A minibinder against a bacterial thiamine-binding protein domain

The starting design was a helical minibinder of 70 residues, and the models could not place it on its target with any confidence. That target was a bacterial protein containing a thiamine-binding protein domain. Everything said here about structures and binding came from computational prediction rather than measurement.

Target sequence: MQVSIDISLYPLNEKFIPLIDDFIRDLKKYKNIEVRINSMSTQLFGEFDDLMTILKIEIEKTFKKEMNSVLNLKIVNGDSRRYD

Starting binder sequence: SLSEREKVRIIQFRAVLVEILEQFKKGADPDQAKKIREAIRKVQEVPDEDFPKVLVEAVRLIQELREALQ

Folding the sequences together gives this model.
């Protein structure tokens, strides 16, 4: 099942920029998903099972670095790239 | 200077902090509510360049408020 995800990480730490950059960089290493970055958000596209597996790994890793974090997720059933 | 992407991220970050602080304000006594209102004002009004300092202050207050609930 193809999904589209809008994801935003808010580390409650004064050094939030490098923490966000590390998270995005690590997401970009996965070849079975597409990561798009614009001024408003980070977008992920791929199979639902793949994305959930990747996000579990990467979110846990990030939360272990910074215990006080907020993560916003919007998940759309379908491939929003077809509207580009 | 900050990029456009970083400026947009700070706008979104301000909104997230205000949302958290508003939730704590709902259950706050008058003294706590005053502290929370002042923190919300700072989070909304501080220039982007000074936002990391205000973020640290807001996080300290949130931690105090969380501990008070336990």
């Amino acid at each position: 099942m193809q999904v589209s995800i809008d994801i935003s990480l808010y580390p409650l730490n004064e050094k939030f920029i490098p923490l966000i950059d590390d998270f995005i960089r690590d997401l970009k290493k996965y070849k079975n998903i597409e990561v798009r970055i614009n001024s408003m958000s980070t977008q992920l596209f791929g199979e639902f099972d793949d994305l959930m597996t990747i996000l579990k790994i990467e979110i846990e890793k990030t939360f272990k670095k910074e215990m006080n974090s907020v993560l916003n997720l919007k998940i759309v059933n379908g491939d929003s790239r077809r509207y580009d | 200077s900050l990029s456009e992407r970083e400026k947009v991220r700070i706008i979104q970050f301000r909104a997230v902090l205000v949302e958290i602080l508003e939730q704590f304000k709902k259950g706050a006594d008058p003294d706590q509510a005053k502290k929370i209102r002042e923190a919300i004002r700072k989070v909304q009004e501080v220039p982007d360049e000074d936002f990391p300092k205000v973020l640290v202050e807001a996080v300290r207050l949130i931690q105090e408020l969380r501990e008070a609930l336990q």

Each mutant was made from the best design so far and compared with it. Mutated positions always belonged to the binder.

The first mutation, R to I at position 5, appeared inconsequential for predicted binding. It replaced a long, positively charged side chain near the start of the first helix with a branched hydrocarbon. Neither version settled in a definite place on the target, so the comparison said little about what this position needed. R5 was retained.

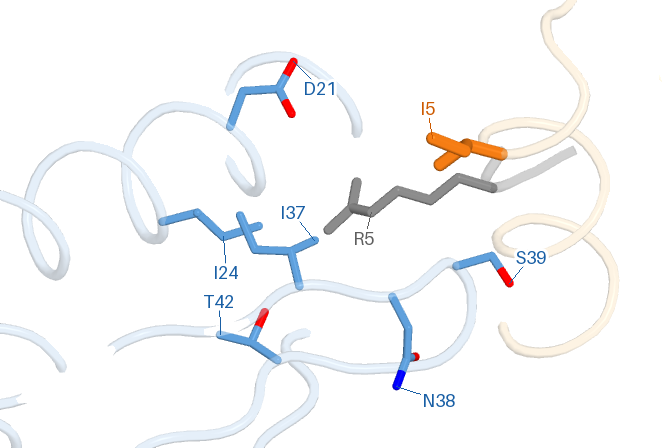
R to I at binder position 5, near target D21, I24, N38 and S39, with the old side chain in gray, the new one in orange and target residues in blue. Throughout, dashed lines are the polar contacts of just the one model drawn; some don't hold up in repeat predictions, and the text doesn't count them.

Changing I to W at position 20 was expected to leave binding as it was. Tryptophan put a broad aromatic ring farther along the first helix. Such a ring can bury a good deal of surface when it finds a matching hollow, but the binder's placement remained uncertain, and the mutation was set aside.

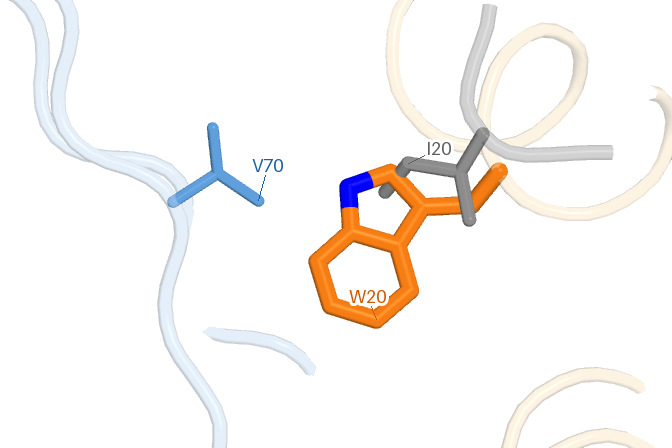
I to W at binder position 20, shown with target V70.

Together, L to R at position 55 and V to L at position 59 seemed to diminish predicted affinity. These positions lay about a turn apart on the third helix, where the mutant gained a positive charge and a slightly larger hydrophobic group. With no reliable pose before or after, there were no contacts to explain the decline, and neither mutation could be blamed individually. Both were dropped.

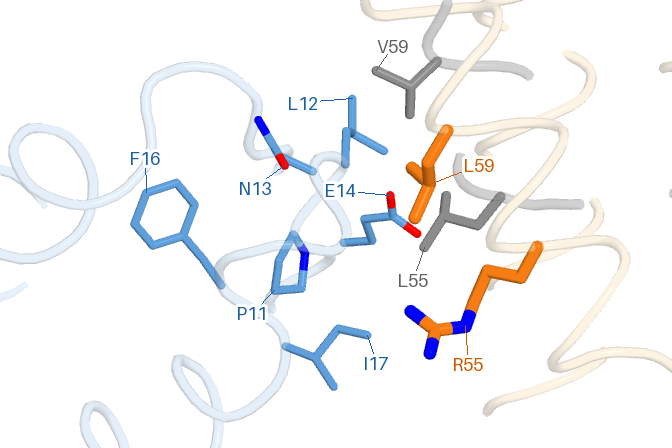
L to R at binder position 55 and V to L at position 59, with target P11 through E14, F16 and I17.

Introduced into the binder, V to N at position 59 gave an improved predicted affinity. The binder now took up a well-defined position, with N59 resting against target L12 and forming a hydrogen bond to target N68, both loop residues. Valine has no side-chain atoms capable of hydrogen bonding, whereas the amide of asparagine can both donate and accept. Because hydrogen bonds depend on direction, this one may have helped to fix the orientation of the third helix. The mutant became the best design so far.

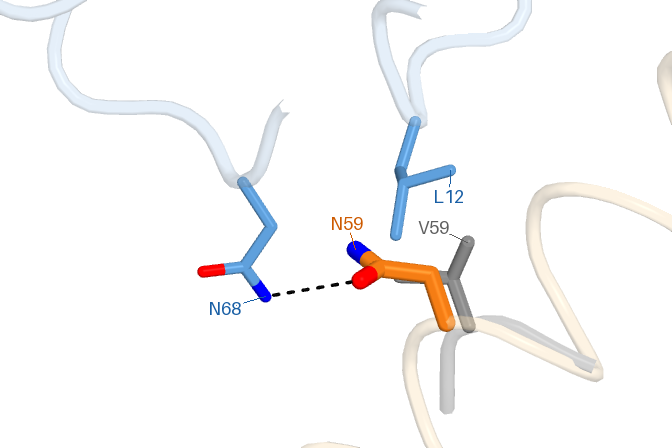
V to N at binder position 59, shown with target L12 and N68.

Modelled binding after L to F at position 55 was greatly reduced. In the best design so far, L55 on the third helix lay against target L12, N13 and F16. With phenylalanine there, the binder no longer had a dependable pose. Both side chains are hydrophobic, so shape was the likelier problem: a wide, rigid ring may not have fitted the space that leucine occupied. L55 was kept.

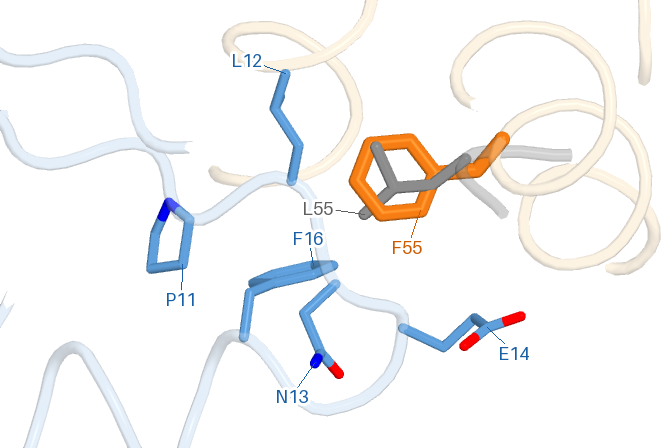
L to F at binder position 55, with target P11 through E14 and F16.

At the same position, 55, changing L to Y lowered predicted binding sharply. The packing of leucine against target L12, N13 and F16 again gave way to an uncertain placement. Tyrosine adds a hydroxyl to the phenylalanine ring, and that chance of a hydrogen bond brought no rescue. The two aromatic mutants together suggested limited room at this site, and leucine stayed.

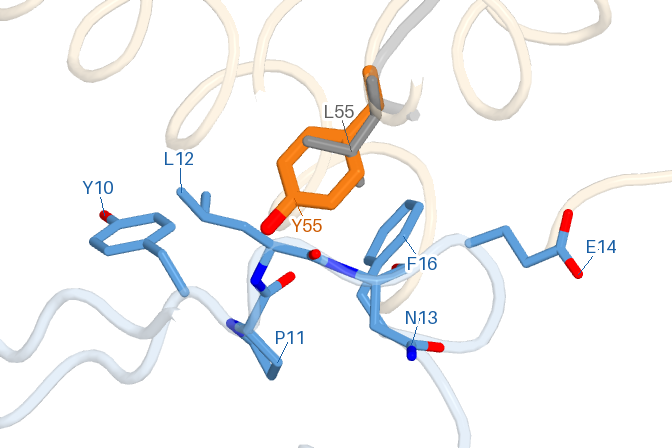
L to Y at binder position 55, laid onto the earlier design's pose, with target Y10 through E14 and F16.

The pairing of V to I at position 8 with R to K at position 66 appeared beneficial to modelled binding. On the first helix, I8 touched target S39 and M40 as valine had, with an extra carbon that may have filled the space better. On the third helix, K66 preserved the hydrogen bond that arginine had made to target N68.

Elsewhere, binder L17 came into contact with target L12, and binder R5 exchanged its salt bridge with target D21 for a hydrogen bond to the backbone of target N38. These shifts suggested a small resettling of the interface, though the gain could not be assigned to either mutation alone. Both were carried forward in the best design so far.

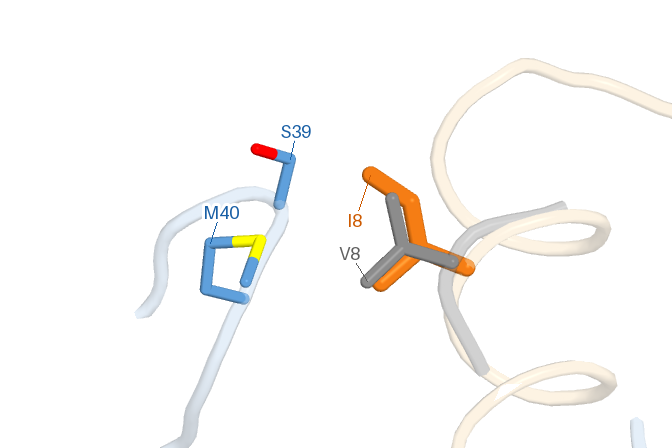
V to I at binder position 8, shown with target S39 and M40.

Changing I to L at position 20 was expected to improve binding. Isoleucine had packed against V70 on a target strand, while leucine only grazed it, so the local contact did not explain the gain. Near the start of the same helix, binder R5 recovered its salt bridge with target D21 and released the backbone of target N38. Leucine generally suits a helix better than isoleucine, which branches close to the backbone, and it may have let the first helix sit more comfortably. L20 joined the best design so far.

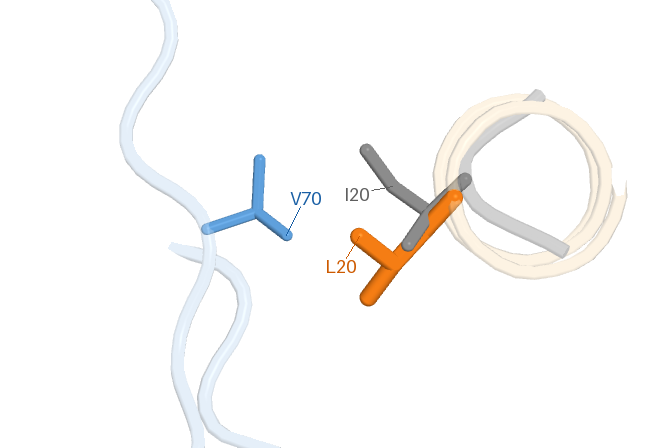
I to L at binder position 20, shown with target V70.

The mutation R to D at position 60 seemed to leave predicted affinity intact. Although this third-helix position was next to N59, neither arginine nor aspartate made a lasting contact with the target. Successive residues in a helix point about a hundred degrees apart, so neighbours can have very different surroundings. Binder R9 gained a salt bridge with target D21 in this mutant, without any overall benefit, and R60 was retained.

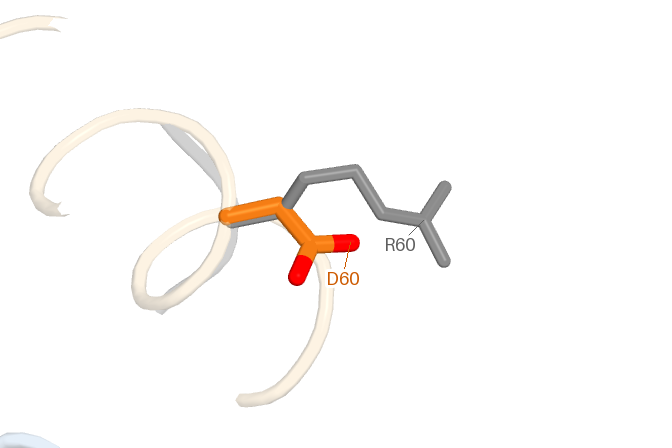
R to D at binder position 60, with no target residue close enough to be drawn.

Introduced into the binder, P to G at position 52 gave a computed affinity that was conserved. Proline, early in the third helix, had rested on target E14, whereas glycine only brushed target E14 and F16. Removing the ring at so little cost suggested that this contact contributed little. With nothing gained, P52 stayed.

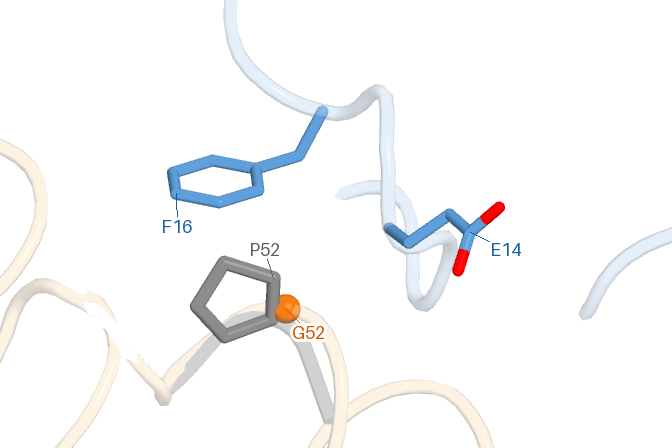
P to G at binder position 52, shown with target E14 and F16.

Predicted binding after V to A at position 54 was reduced. Neither residue touched the target consistently, so interface contacts offered no explanation. One possibility was that valine helped the third helix pack against the rest of the binder, and that the smaller alanine weakened the support for nearby interface residues. The mutation was discarded.

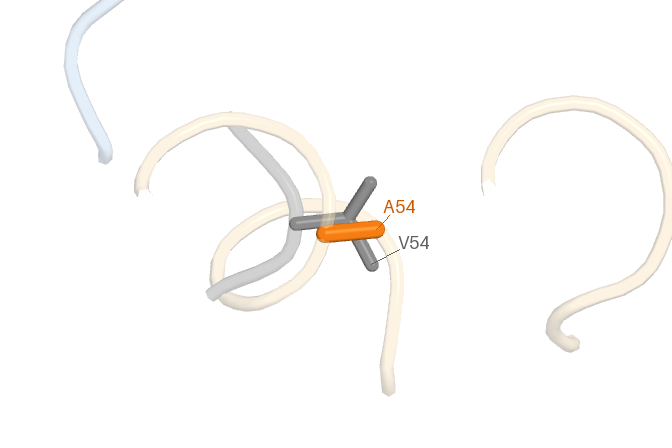
V to A at binder position 54, with no target residue close enough to be drawn.

Next, R to K at position 9 raised modelled binding. Arginine on the first helix had packed against target I20. Lysine kept that contact, added packing against target Y10 and I17, and formed a hydrogen bond to the backbone of target L9 in a strand.

Both residues are positively charged, but arginine ends in a broad, flat group and lysine in a compact amino group. The slimmer side chain probably fitted better, laying its carbon chain along hydrophobic residues while its tip reached the backbone. This mutant became the best design so far.

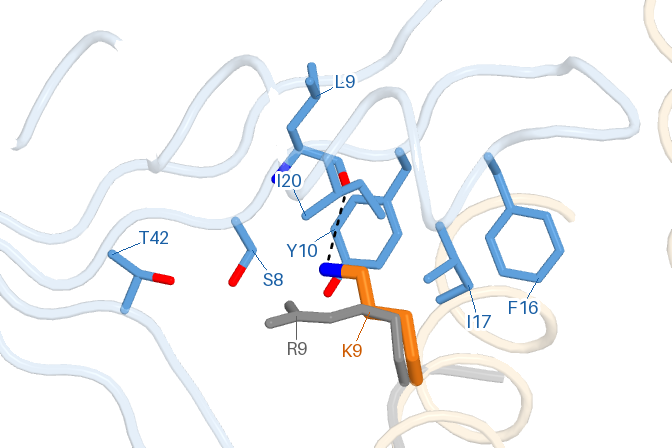
R to K at binder position 9, with target residues including L9, Y10, I17 and I20.

The mutation F to N at position 51 appeared highly detrimental to predicted binding. F51, on the third helix, had packed against target F16, one aromatic ring on another. With the small, polar asparagine, the binder could no longer be placed reliably. The loss of hydrophobic cover for target F16 was a plausible cause, although the ring may also have supported the binder's own fold. F51 was kept.

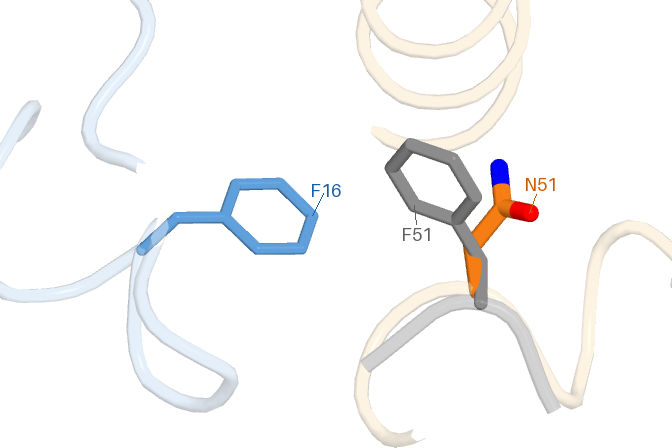
F to N at binder position 51, shown with target F16.

Combining E to N at position 45 with P to G at position 52 was expected to leave binding as it was. Position 45, on the second helix, had no persistent contact with the target, whether charged or neutral. Glycine at position 52 again loosened the contact with target E14. The result agreed with that of the glycine mutation alone, and neither change was adopted.

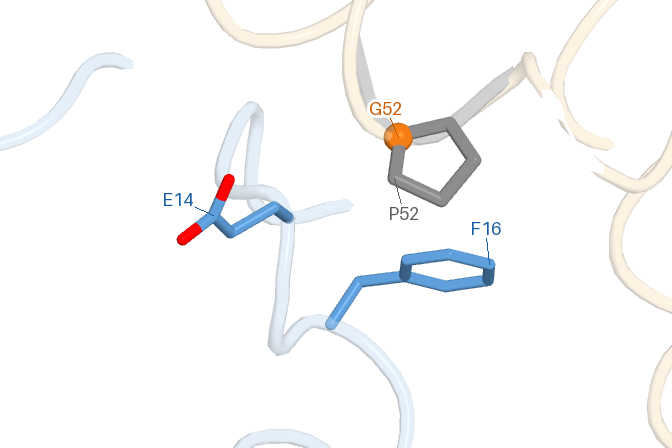
P to G at binder position 52, shown with target E14 and F16.

Changing L to V at position 55 seemed to leave computed affinity intact. The shorter side chain still met target L12 and N13 but no longer reached target F16, which binder P52 now touched. Binder K9 lost its hydrogen bond to the backbone of target L9, and the backbone of binder N59 lost one to target N68, at no evident overall cost. Position 55 thus tolerated a smaller aliphatic residue much better than it had an aromatic ring. L55 remained in place.

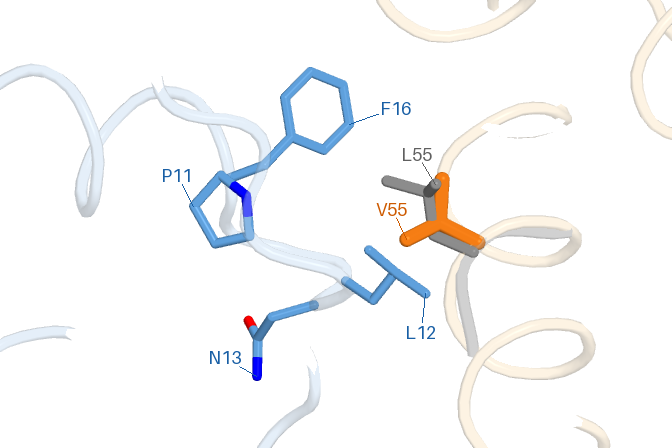
L to V at binder position 55, with target P11, L12, N13 and F16.

Introduced into the binder, F to Y at position 24 gave essentially the same predicted affinity. This first-helix position made no sustained contact with the target in either form, so the added hydroxyl apparently had nothing there to engage or disturb. F24 was retained.

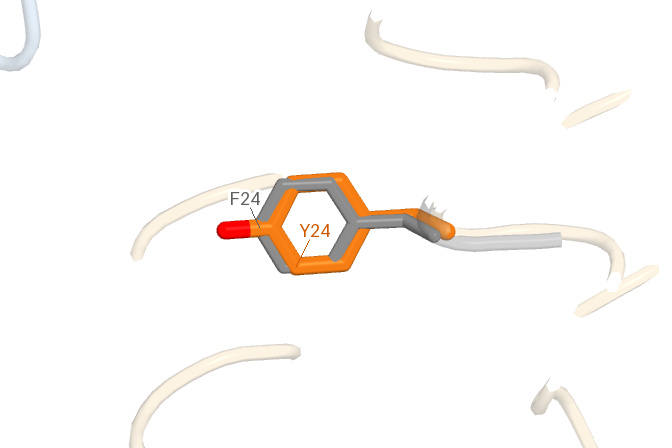
F to Y at binder position 24, with no target residue close enough to be drawn.

Modelled binding after P to G at position 52 together with L to V at position 55 was about unchanged. Glycine made only a glancing contact with target E14, and valine held target L12 and N13 while letting go of F16. Binder K9 picked up contact with target F16 and lost its hydrogen bond to the backbone of target L9. Two reductions in size that had been tolerated separately were therefore also tolerated together, but neither was carried forward.

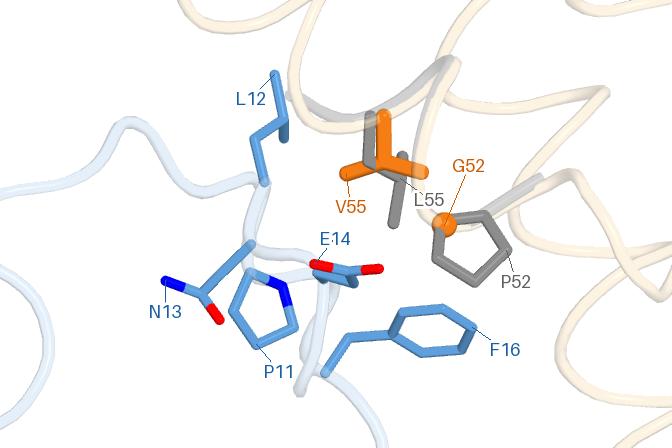
P to G at binder position 52 and L to V at position 55, with target P11 through E14 and F16.

Together, F to V at position 13 and Q to E at position 63 lowered predicted binding severely. F13, on the first helix, had spanned target Y10, P11, L12 and F16, of which valine reached only F16. Binder I8 also lost target M40, and binder K9 lost both target Y10 and its hydrogen bond to the backbone of target L9. Position 63, on the third helix, only skimmed target N68 before and after. The contacts pointed toward the missing ring as the cause, but the mutations were not tested separately, and the new negative charge could have contributed. Both were rejected.

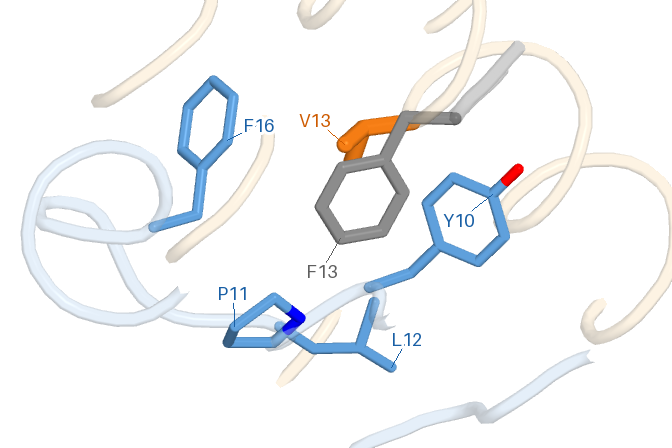
F to V at binder position 13, with target Y10, P11, L12 and F16.

The best design overall carried V to I at position 8, R to K at position 9, I to L at position 20, V to N at position 59 and R to K at position 66. It was predicted to bind far better than the starting design, and its interface was modelled with confidence.

Final binder sequence: SLSEREKIKIIQFRAVLVELLEQFKKGADPDQAKKIREAIRKVQEVPDEDFPKVLVEANRLIQELKEALQ

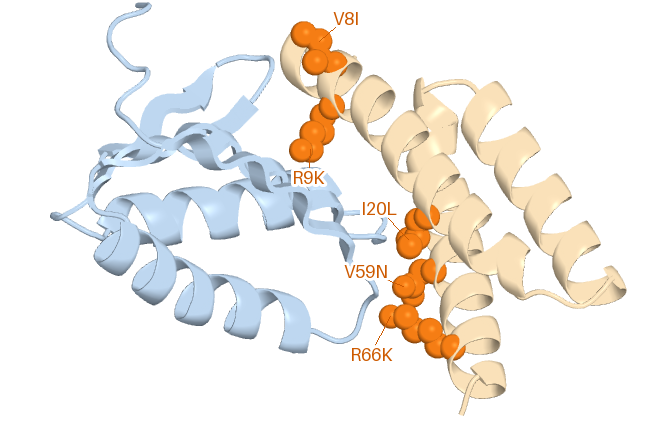
The whole final complex, with the target in pale blue, the binder in pale orange and the side chains that differ from the start as orange spheres.

Taken together, the predictions favored a binder whose first and third helices covered the largely hydrophobic patch formed by target Y10, P11, L12 and F16. Binder F13 spanned that patch and F51 met target F16, and large aromatic side chains appeared to suit both positions, with firmer evidence at 51. Position 55 called for an aliphatic residue, leucine or valine. Binder I10, V16 and L17 added hydrophobic packing, and I8 extended the interface to target S39 and M40.

Around this patch, the predictions favored polar groups with specific partners. Asparagine at position 59 engaged the side chain and backbone of target N68, a residue that binder K66 also reached. Lysine was preferred to arginine at position 9, between target Y10, I17 and I20. Binder Q12 hydrogen-bonded to the backbone of target M40, and R5 paired with target D21. At binder position 20, leucine was favored despite its faint contact with the target.

The changes tried at binder positions 24, 45, 52 and 60 made little predicted difference. The ones to avoid, according to the models, were an aromatic ring at 55, a small polar residue such as asparagine at 51, valine at 13 combined with glutamate at 63, and alanine at 54, which mattered even without steady contact with the target.